Biochemist: The target is an acyl-CoA thioesterase from Pseudomonadota, or possibly one domain of it. Where is the site?

Structural biologist: It spans the target's strand residues Val47 to Phe56, a helical surface around Leu27, and loops carrying Asn16, Phe22 and Thr58. Every structure and binding outcome here is computed, not measured.

Biochemist: The target sequence is: MTEARMTEIVFPDHTNHLGTLFGGQALAWMDKAAFVAASRYARRTVVTARSEQIDFHTAVPKGALVELVARVVEVGRTSMQVEVEMRKEDLLTGASELATRGRFTMIALDAGGRPTPVPALP

Our first working design, a 66-residue minibinder, is: SLRFGLFSPEALKKFDDILIESNGGKARVDIEMPDPDRLVVTLYANGKKYRFVSTKDDPMELEFVN

Here is the predicted structure of the unmutated complex.
């Protein structure tokens, strides 16, 4: 299964006035992970067409480690459904918890910017 | 890639404030890019629906939601 893993540390620049990760930053990291997974699968330029069912479960404090795992779980003719999970980890205790999960629709493009077929899943 | 740079800092802050207020950060988000110059974010939180729309000509529009 084609996947991507990303690891980030939540720095103060990533956080709001309460010291927790900006929701927009979380979405940007998840989209990047989806982009990598889809790029590996298609070996073409890819773009995000939409994402849906992005569930924010818990806030992520500054200083936490986050691990994002993105997997291509379904494909159409030119599209890929990429499931992304972001887990937070307390680096001192090892406690880990799902923070955010979502599904991204990625489209493969040819050199002319037109949708192009992707391989079928095995 | 998502283009959150299409939203103003004010719009992004409001999005985050709503997310913070939503019962410990619980919310659902749908994101749609109907075309290369438009980003539509729907945030479901606090039993309400918030819609943020950004376009090239009006990159900072906050829409009224129920």
């Amino acid at each position: 299964m084609t996947e991507a893993r990303m690891t980030e540390i939540v720095f103060p620049d990533h956080t709001n006035h309460l010291g927790t990760l900006f929701g927009g930053q979380a979405l940007a990291w998840m989209d990047k992970a989806a982009f990598v997974a889809a790029s590996r699968y298609a070996r073409r330029t890819v773009v995000t067409a939409r994402s849906e069912q992005i569930d924010f479960h818990t806030a992520v404090p500054k200083g936490a480690l986050v691990e994002l795992v993105a997997r291509v779980v379904e494909v159409g003719r030119t599209s890929m459904q990429v499931e992304v999970e972001m887990r937070k980890e307390d680096l001192l205790t090892g406690a880990s918890e799902l923070a955010t999960r979502g599904r991204f629709t990625m489209i493969a493009l040819d050199a002319g910017g037109r949708p192009t077929p992707v391989p079928a899943l095995p | 890639s998502l283009r959150f740079g299409l939203f103003s800092p004010e719009a992004l802050k409001k999005f985050d404030d709503i997310l913070i207020e939503s019962n410990g950060g619980k919310a659902r988000v749908d994101i749609e890019m109907p075309d290369p110059d438009r980003l539509v974010v729907t945030l479901y939180a606090n039993g309400k629906k918030y819609r943020f729309v950004s376009t090239k000509d009006d990159p900072m529009e906050l829409e009224f939601v129920n």

Each mutant makes replacements in the binder and is compared with the working design, the best so far. What do p.Leu2Lys, p.Gly24Ser and p.Val29Lys do?

Structural biologist: Predicted binding is much weaker, with no reliable pose. Val29 normally lies against target Phe56, and Leu2 against target Asp31 and Thr48. Lysine may suit either pocket poorly.

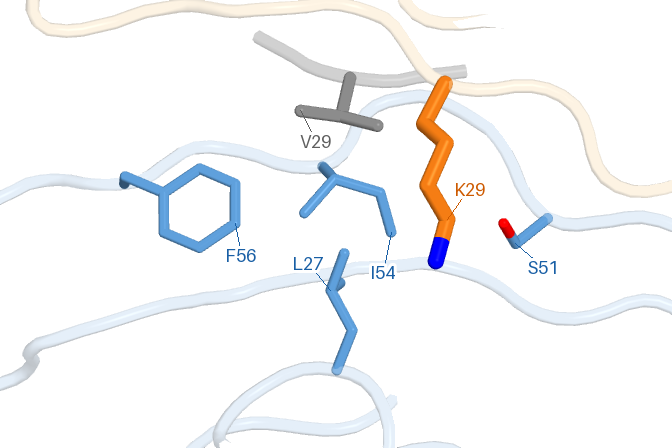
p.Val29Lys with target Leu27, Ile54 and Phe56; close-ups show old side chains gray, new ones orange and target residues blue. In every panel, a dashed line is a polar contact in that particular model; the text goes by what most predictions agree on, which may be fewer bonds.

Biochemist: And p.Leu2Met with p.Leu19Trp?

Structural biologist: Predicted affinity is lower. Both keep their old partners, while Met2 adds target Phe104 and Trp19 adds target Gly23. Binder Ile31 loses target Leu27, however, so the larger residues may disturb nearby packing.

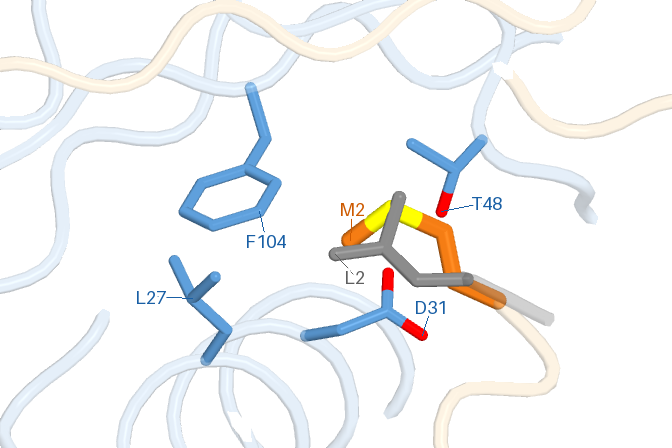
p.Leu2Met with target Asp31, Thr48 and Phe104.

Biochemist: What about p.Phe15Ile and p.Leu19Ile?

Structural biologist: Predicted binding is reduced, and the pose is uncertain. In the binder's helix, Phe15 covers target Gly23 and Leu27, and Leu19 meets target Phe56. Isoleucine is also hydrophobic, but branches near the backbone and may fit differently.

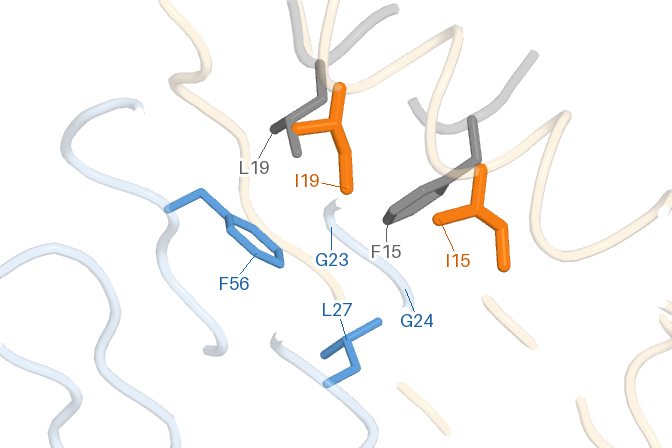
p.Phe15Ile and p.Leu19Ile with target Gly23, Leu27 and Phe56.

Biochemist: How do p.Ile20Ala, p.Met33Lys and p.Asn46Asp fare?

Structural biologist: Predicted binding is essentially unchanged. Ala20 only grazes target Asn16 and Leu18, where isoleucine packs, and Lys33 loses the backbone hydrogen bond to target Ala49. Position 46 makes no lasting contact. Those interactions seem dispensable here, but we keep the working design.

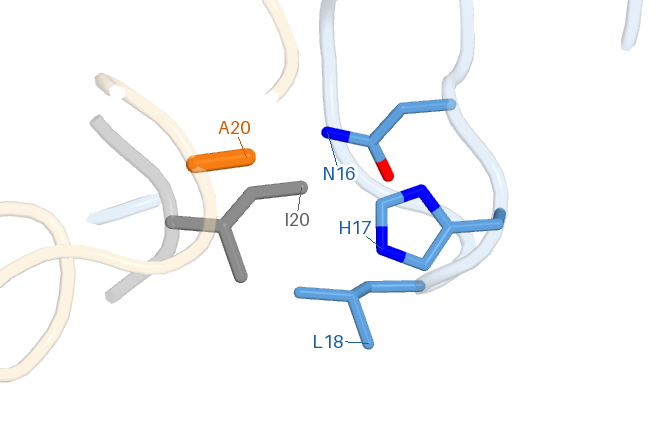
p.Ile20Ala with target Asn16, His17 and Leu18.

Biochemist: Take p.Phe4Trp with p.Val29Glu.

Structural biologist: The pair is predicted to be very damaging, leaving no convincing complex. The original residues contact target Leu27 and Phe56, respectively. Tryptophan could crowd the former, and burying a carboxylate beside the latter is probably costly.

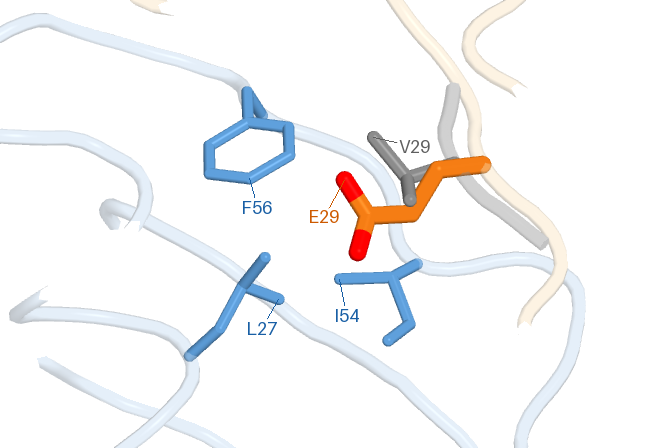
p.Val29Glu with target Leu27, Ile54 and Phe56.

Biochemist: What happens with p.Asp16Thr and p.Ile20Met?

Structural biologist: The modelled interaction gets far weaker, without a dependable pose. Asp16 hydrogen-bonds to target Asn16 and the backbone of target Gly23, which threonine may be unable to match. Since position 20 tolerates alanine, I suspect position 16 more.

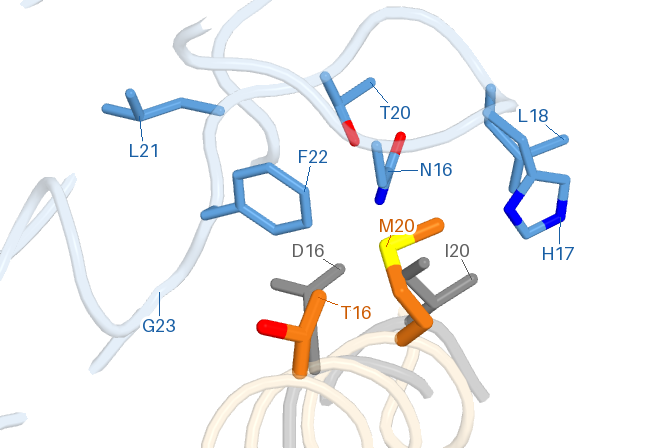
p.Asp16Thr and p.Ile20Met with target Asn16, Leu18, Phe22 and Gly23.

Biochemist: And p.Leu2Pro with p.Val29Pro?

Structural biologist: Predicted affinity is much lower, and the binder has no trustworthy placement. Leu2 and Val29 make backbone hydrogen bonds to target Asp31 and Ile54, respectively. Proline lacks an amide hydrogen and could disrupt these, especially within the strand.

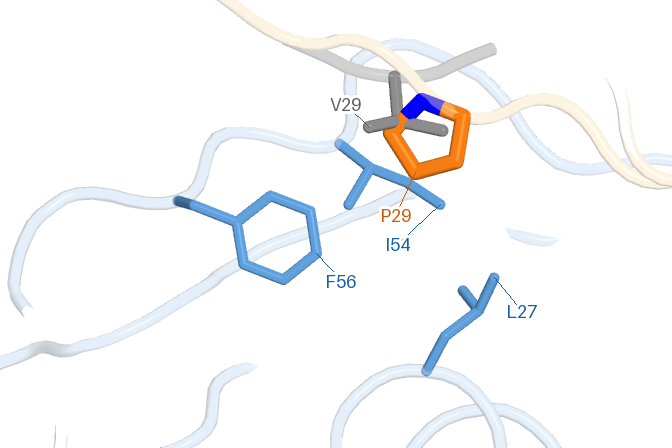
p.Val29Pro with target Leu27, Ile54 and Phe56.

Biochemist: What of p.Ile20Thr, p.Arg28Glu and p.Glu32Asp?

Structural biologist: Predicted binding is weaker. Glu28 still touches target Gln53 but brings negative charge near target Asp55, a plausible repulsion. Thr20 gains a hydrogen bond to target Asn16 and position 32 stays peripheral, while binder Leu2 loses its bond to target Asp31.

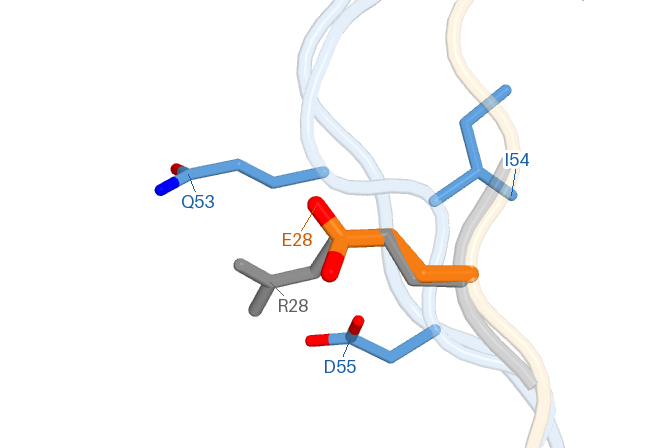
p.Arg28Glu with target Gln53, Ile54 and Asp55.

Biochemist: Consider p.Asp16Arg, p.Ile20Leu and p.Arg28His.

Structural biologist: Predicted binding is sharply reduced, with no credible pose. Arginine reverses the charge and adds bulk where Asp16 accepts hydrogen bonds beside target Phe22. That could explain it, though the other replacements may contribute.

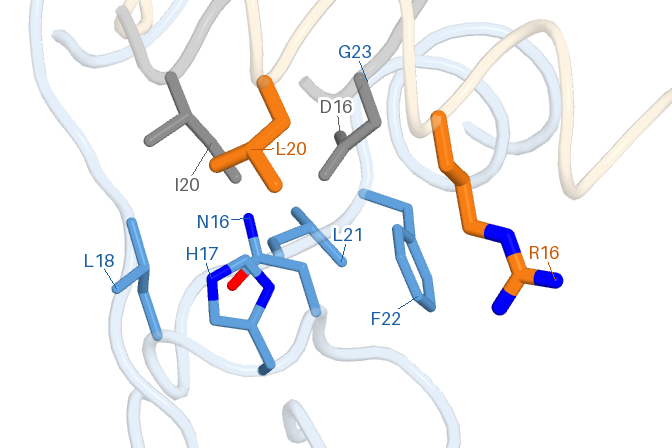
p.Asp16Arg and p.Ile20Leu with target Asn16, Leu18, Phe22 and Gly23.

Biochemist: How about p.Asn23Met with p.Ala27Pro?

Structural biologist: Predicted binding is stronger, and this becomes the working design. Asn23 has no steady partner, whereas Met23 reaches target Phe56, Thr58 and Ala59. Pro27, in a loop, keeps the backbone bond to target Phe56 and also packs against it. Both may help bury that aromatic residue.

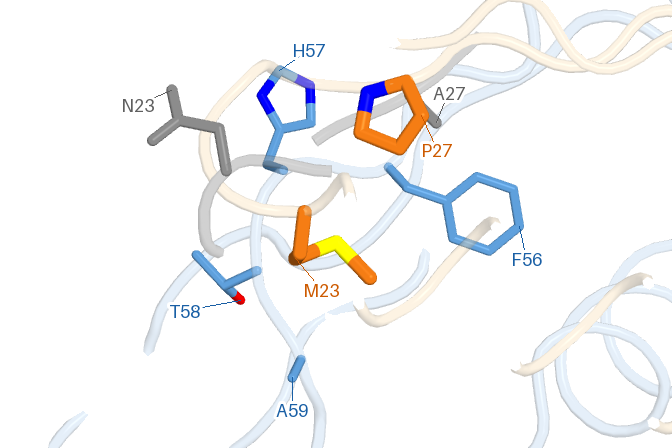
p.Asn23Met and p.Ala27Pro with target Phe56, His57, Thr58 and Ala59.

Biochemist: What do p.Leu2Arg and p.Asp16Glu do?

Structural biologist: The modelled interaction gets weaker. Glu16 preserves the hydrogen bonds to target Asn16 and Gly23, but Arg2 loses leucine's hold on target Asp31 and Thr48. Position 2 seems the likelier cause, despite arginine's charge complementing Asp31.

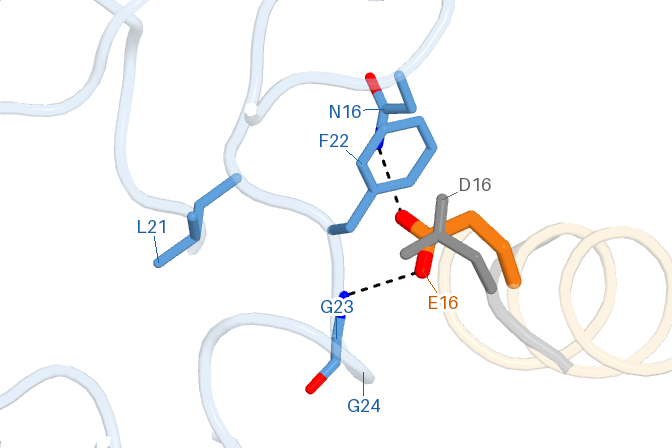
p.Asp16Glu with target Asn16, Phe22 and Gly23.

Biochemist: And p.Phe15Leu, p.Arg28Tyr and p.Val29Ile?

Structural biologist: Together they are predicted to be highly damaging. Tyr28 adds contact with target Asp55, and Ile29 with target Leu27. Yet Leu15 loses target Gly23 and Leu27, and binder Pro27 no longer packs against target Phe56. The missing phenyl ring may outweigh the gains.

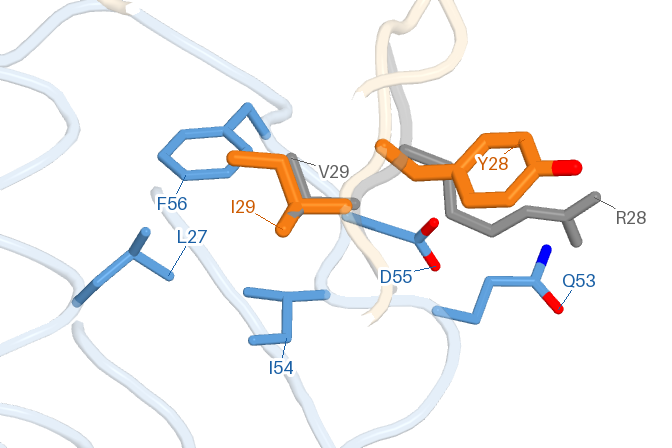
p.Arg28Tyr and p.Val29Ile with target Leu27, Gln53, Asp55 and Phe56.

Biochemist: Take p.Met23Gln, p.Pro27Ala and p.Met33Phe.

Structural biologist: Predicted affinity is far lower. Gln23 leaves the patch around target Phe56, and Ala27 retains only its backbone bond there. Phe33 trades the bond to target Ala49 for packing on target Thr48. Uncovering Phe56 probably matters.

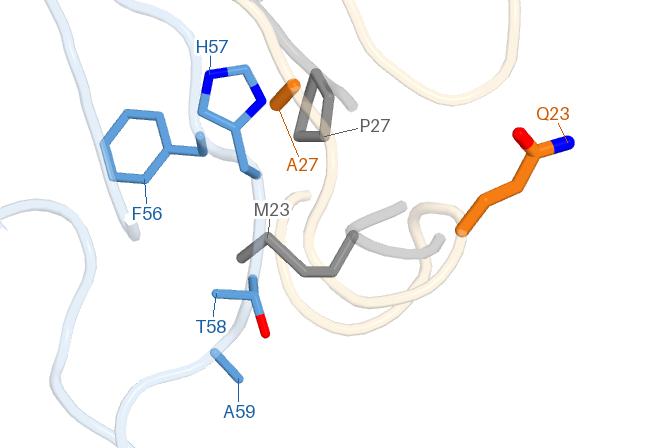
p.Met23Gln and p.Pro27Ala with target Phe56, Thr58 and Ala59.

Biochemist: What about p.Lys26Gly, p.Asp30Phe and p.Asp35Ser?

Structural biologist: Predicted binding is improved, so we carry all three forward. Phe30 exchanges a hydrogen bond to the backbone of target Gln53 for packing against target Glu52 and Gln53. Removing an acid beside Glu52 may also help. Positions 26 and 35 make little or no contact, but their effects cannot be separated.

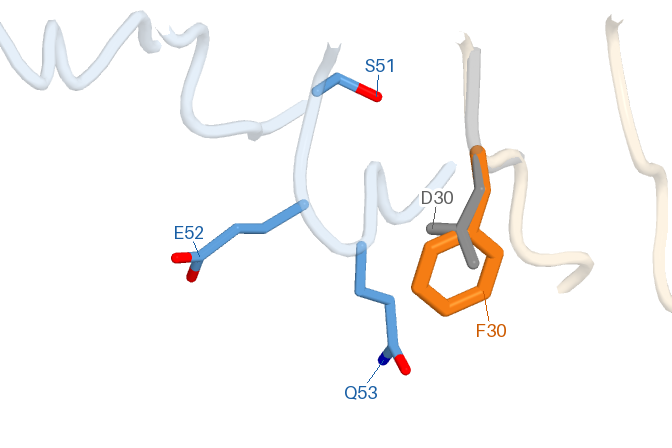
p.Asp30Phe with target Ser51, Glu52 and Gln53.

Biochemist: How do p.Met23Thr and p.Glu32Trp fare?

Structural biologist: Predicted binding is much weaker, and the binder shifts. Trp32 gains packing on target Arg50, but Thr23 loses target Phe56 through Ala59, and binder Leu2 lets go. Threonine may be too short, or tryptophan may displace the strand.

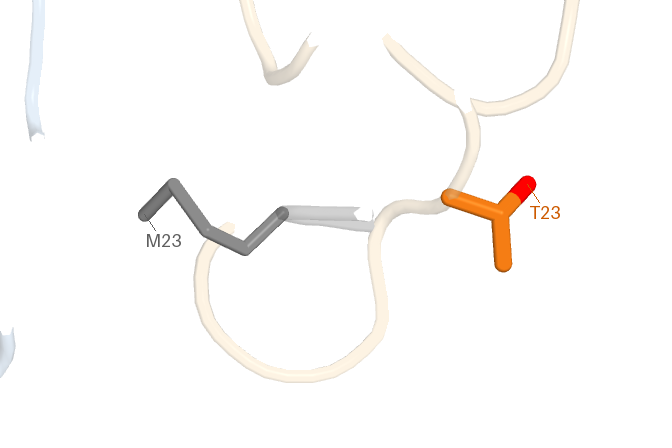
p.Met23Thr, with the old binder laid onto the new pose and no target residue close enough to draw.

Biochemist: And p.Leu19Met with p.Glu21Asp?

Structural biologist: The modelled interaction gets much weaker. Met19 still meets target Phe56, and position 21 remains off the interface, so contacts do not explain it. Aspartate's poorer helix propensity is one possibility.

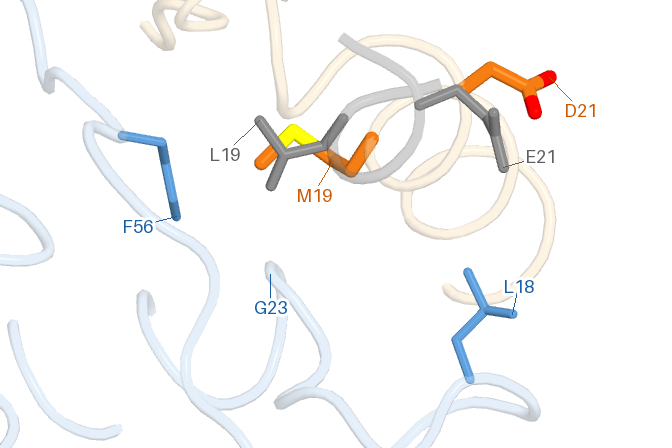
p.Leu19Met and p.Glu21Asp with target Leu18, Gly23 and Phe56.

Biochemist: What happens with p.Met33Lys and p.Asp57Ser?

Structural biologist: The pair is predicted to be advantageous and joins the working design. This time Lys33 keeps the backbone bond to target Ala49, while binder position 57 stays away from the target. The contacts offer no clear reason for the gain.

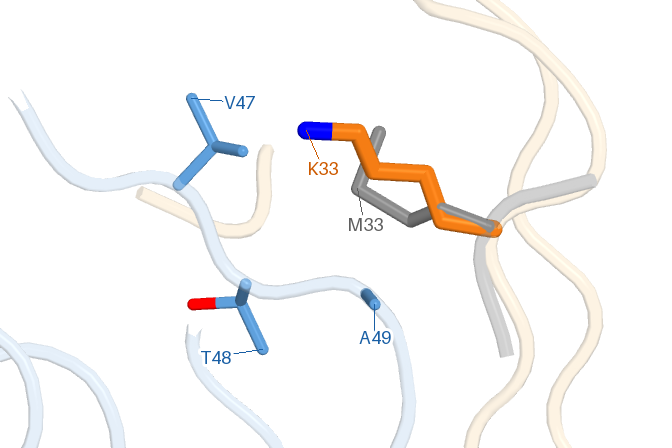
p.Met33Lys with target Val47, Thr48 and Ala49.

Biochemist: Consider p.Leu12Met, p.Tyr44Glu and p.Phe64Glu.

Structural biologist: Predicted binding is greatly reduced. Met12 gains target Phe22, while binder Ile31 loses target Leu27. Positions 44 and 64 have no lasting target contact, so swapping their aromatic rings for charges may unsettle the binder's own fold.

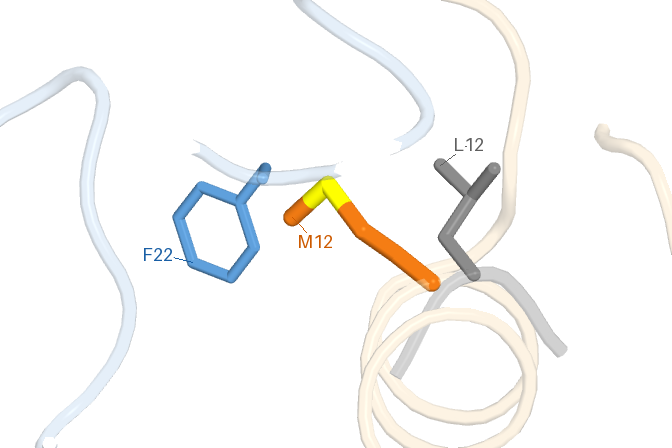
p.Leu12Met with target Phe22.

Biochemist: What of p.Lys13Leu, p.Gly25Asn and p.Val41Met?

Structural biologist: Predicted affinity is much lower, with no reliable pose. None of the original residues steadily touches the target, so the cause may be indirect, perhaps altered geometry at the helix's end or crowding within the binder.

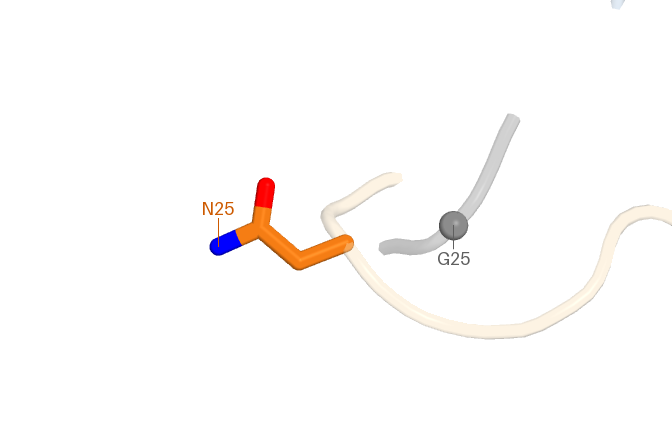
p.Gly25Asn, with the mutant laid onto the earlier pose and no target residue close enough to draw.

Biochemist: Which design is best overall?

Structural biologist: The one combining p.Asn23Met, p.Lys26Gly, p.Ala27Pro, p.Asp30Phe, p.Met33Lys, p.Asp35Ser and p.Asp57Ser. Its predicted binding is much stronger than at the start, and its interface is confidently modelled. Its sequence is: SLRFGLFSPEALKKFDDILIESMGGGPRVFIEKPSPDRLVVTLYANGKKYRFVSTKSDPMELEFVN

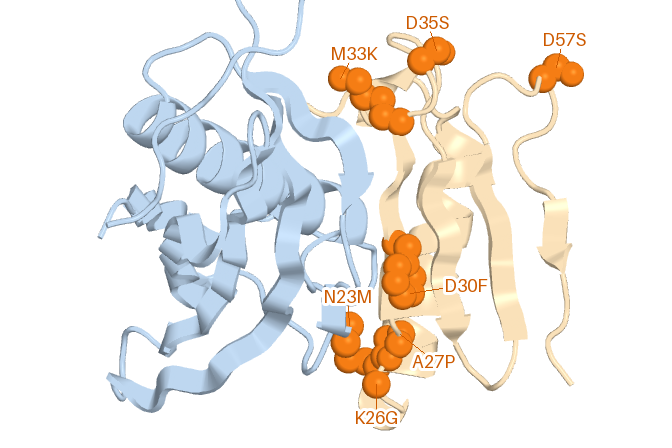
The final complex, with the target pale blue, the binder pale orange and side chains differing from the start as orange spheres.

Biochemist: So what does this target want from a binder?

Structural biologist: The predictions favor backbone pairing from binder Pro27, Val29, Ile31 and Lys33 to target Phe56, Ile54, Ser51 and Ala49. Around that, they favor well-fitted hydrophobic side chains: Leu19, Met23 and the compact Val29 against target Phe56; Phe4, Phe15 and Ile31 against target Leu27; Leu2 beside target Thr48; and Phe30 over target Glu52 and Gln53. Binder position 16 seems to need a carboxylate for target Asn16 and Gly23.

They argue against charge or proline at binder positions 2 and 29, an acid at 28, polar residues at 23, smaller residues at 15, and charges in place of the binder's Tyr44 and Phe64. Since the replacements come in groups, each of these preferences remains an inference.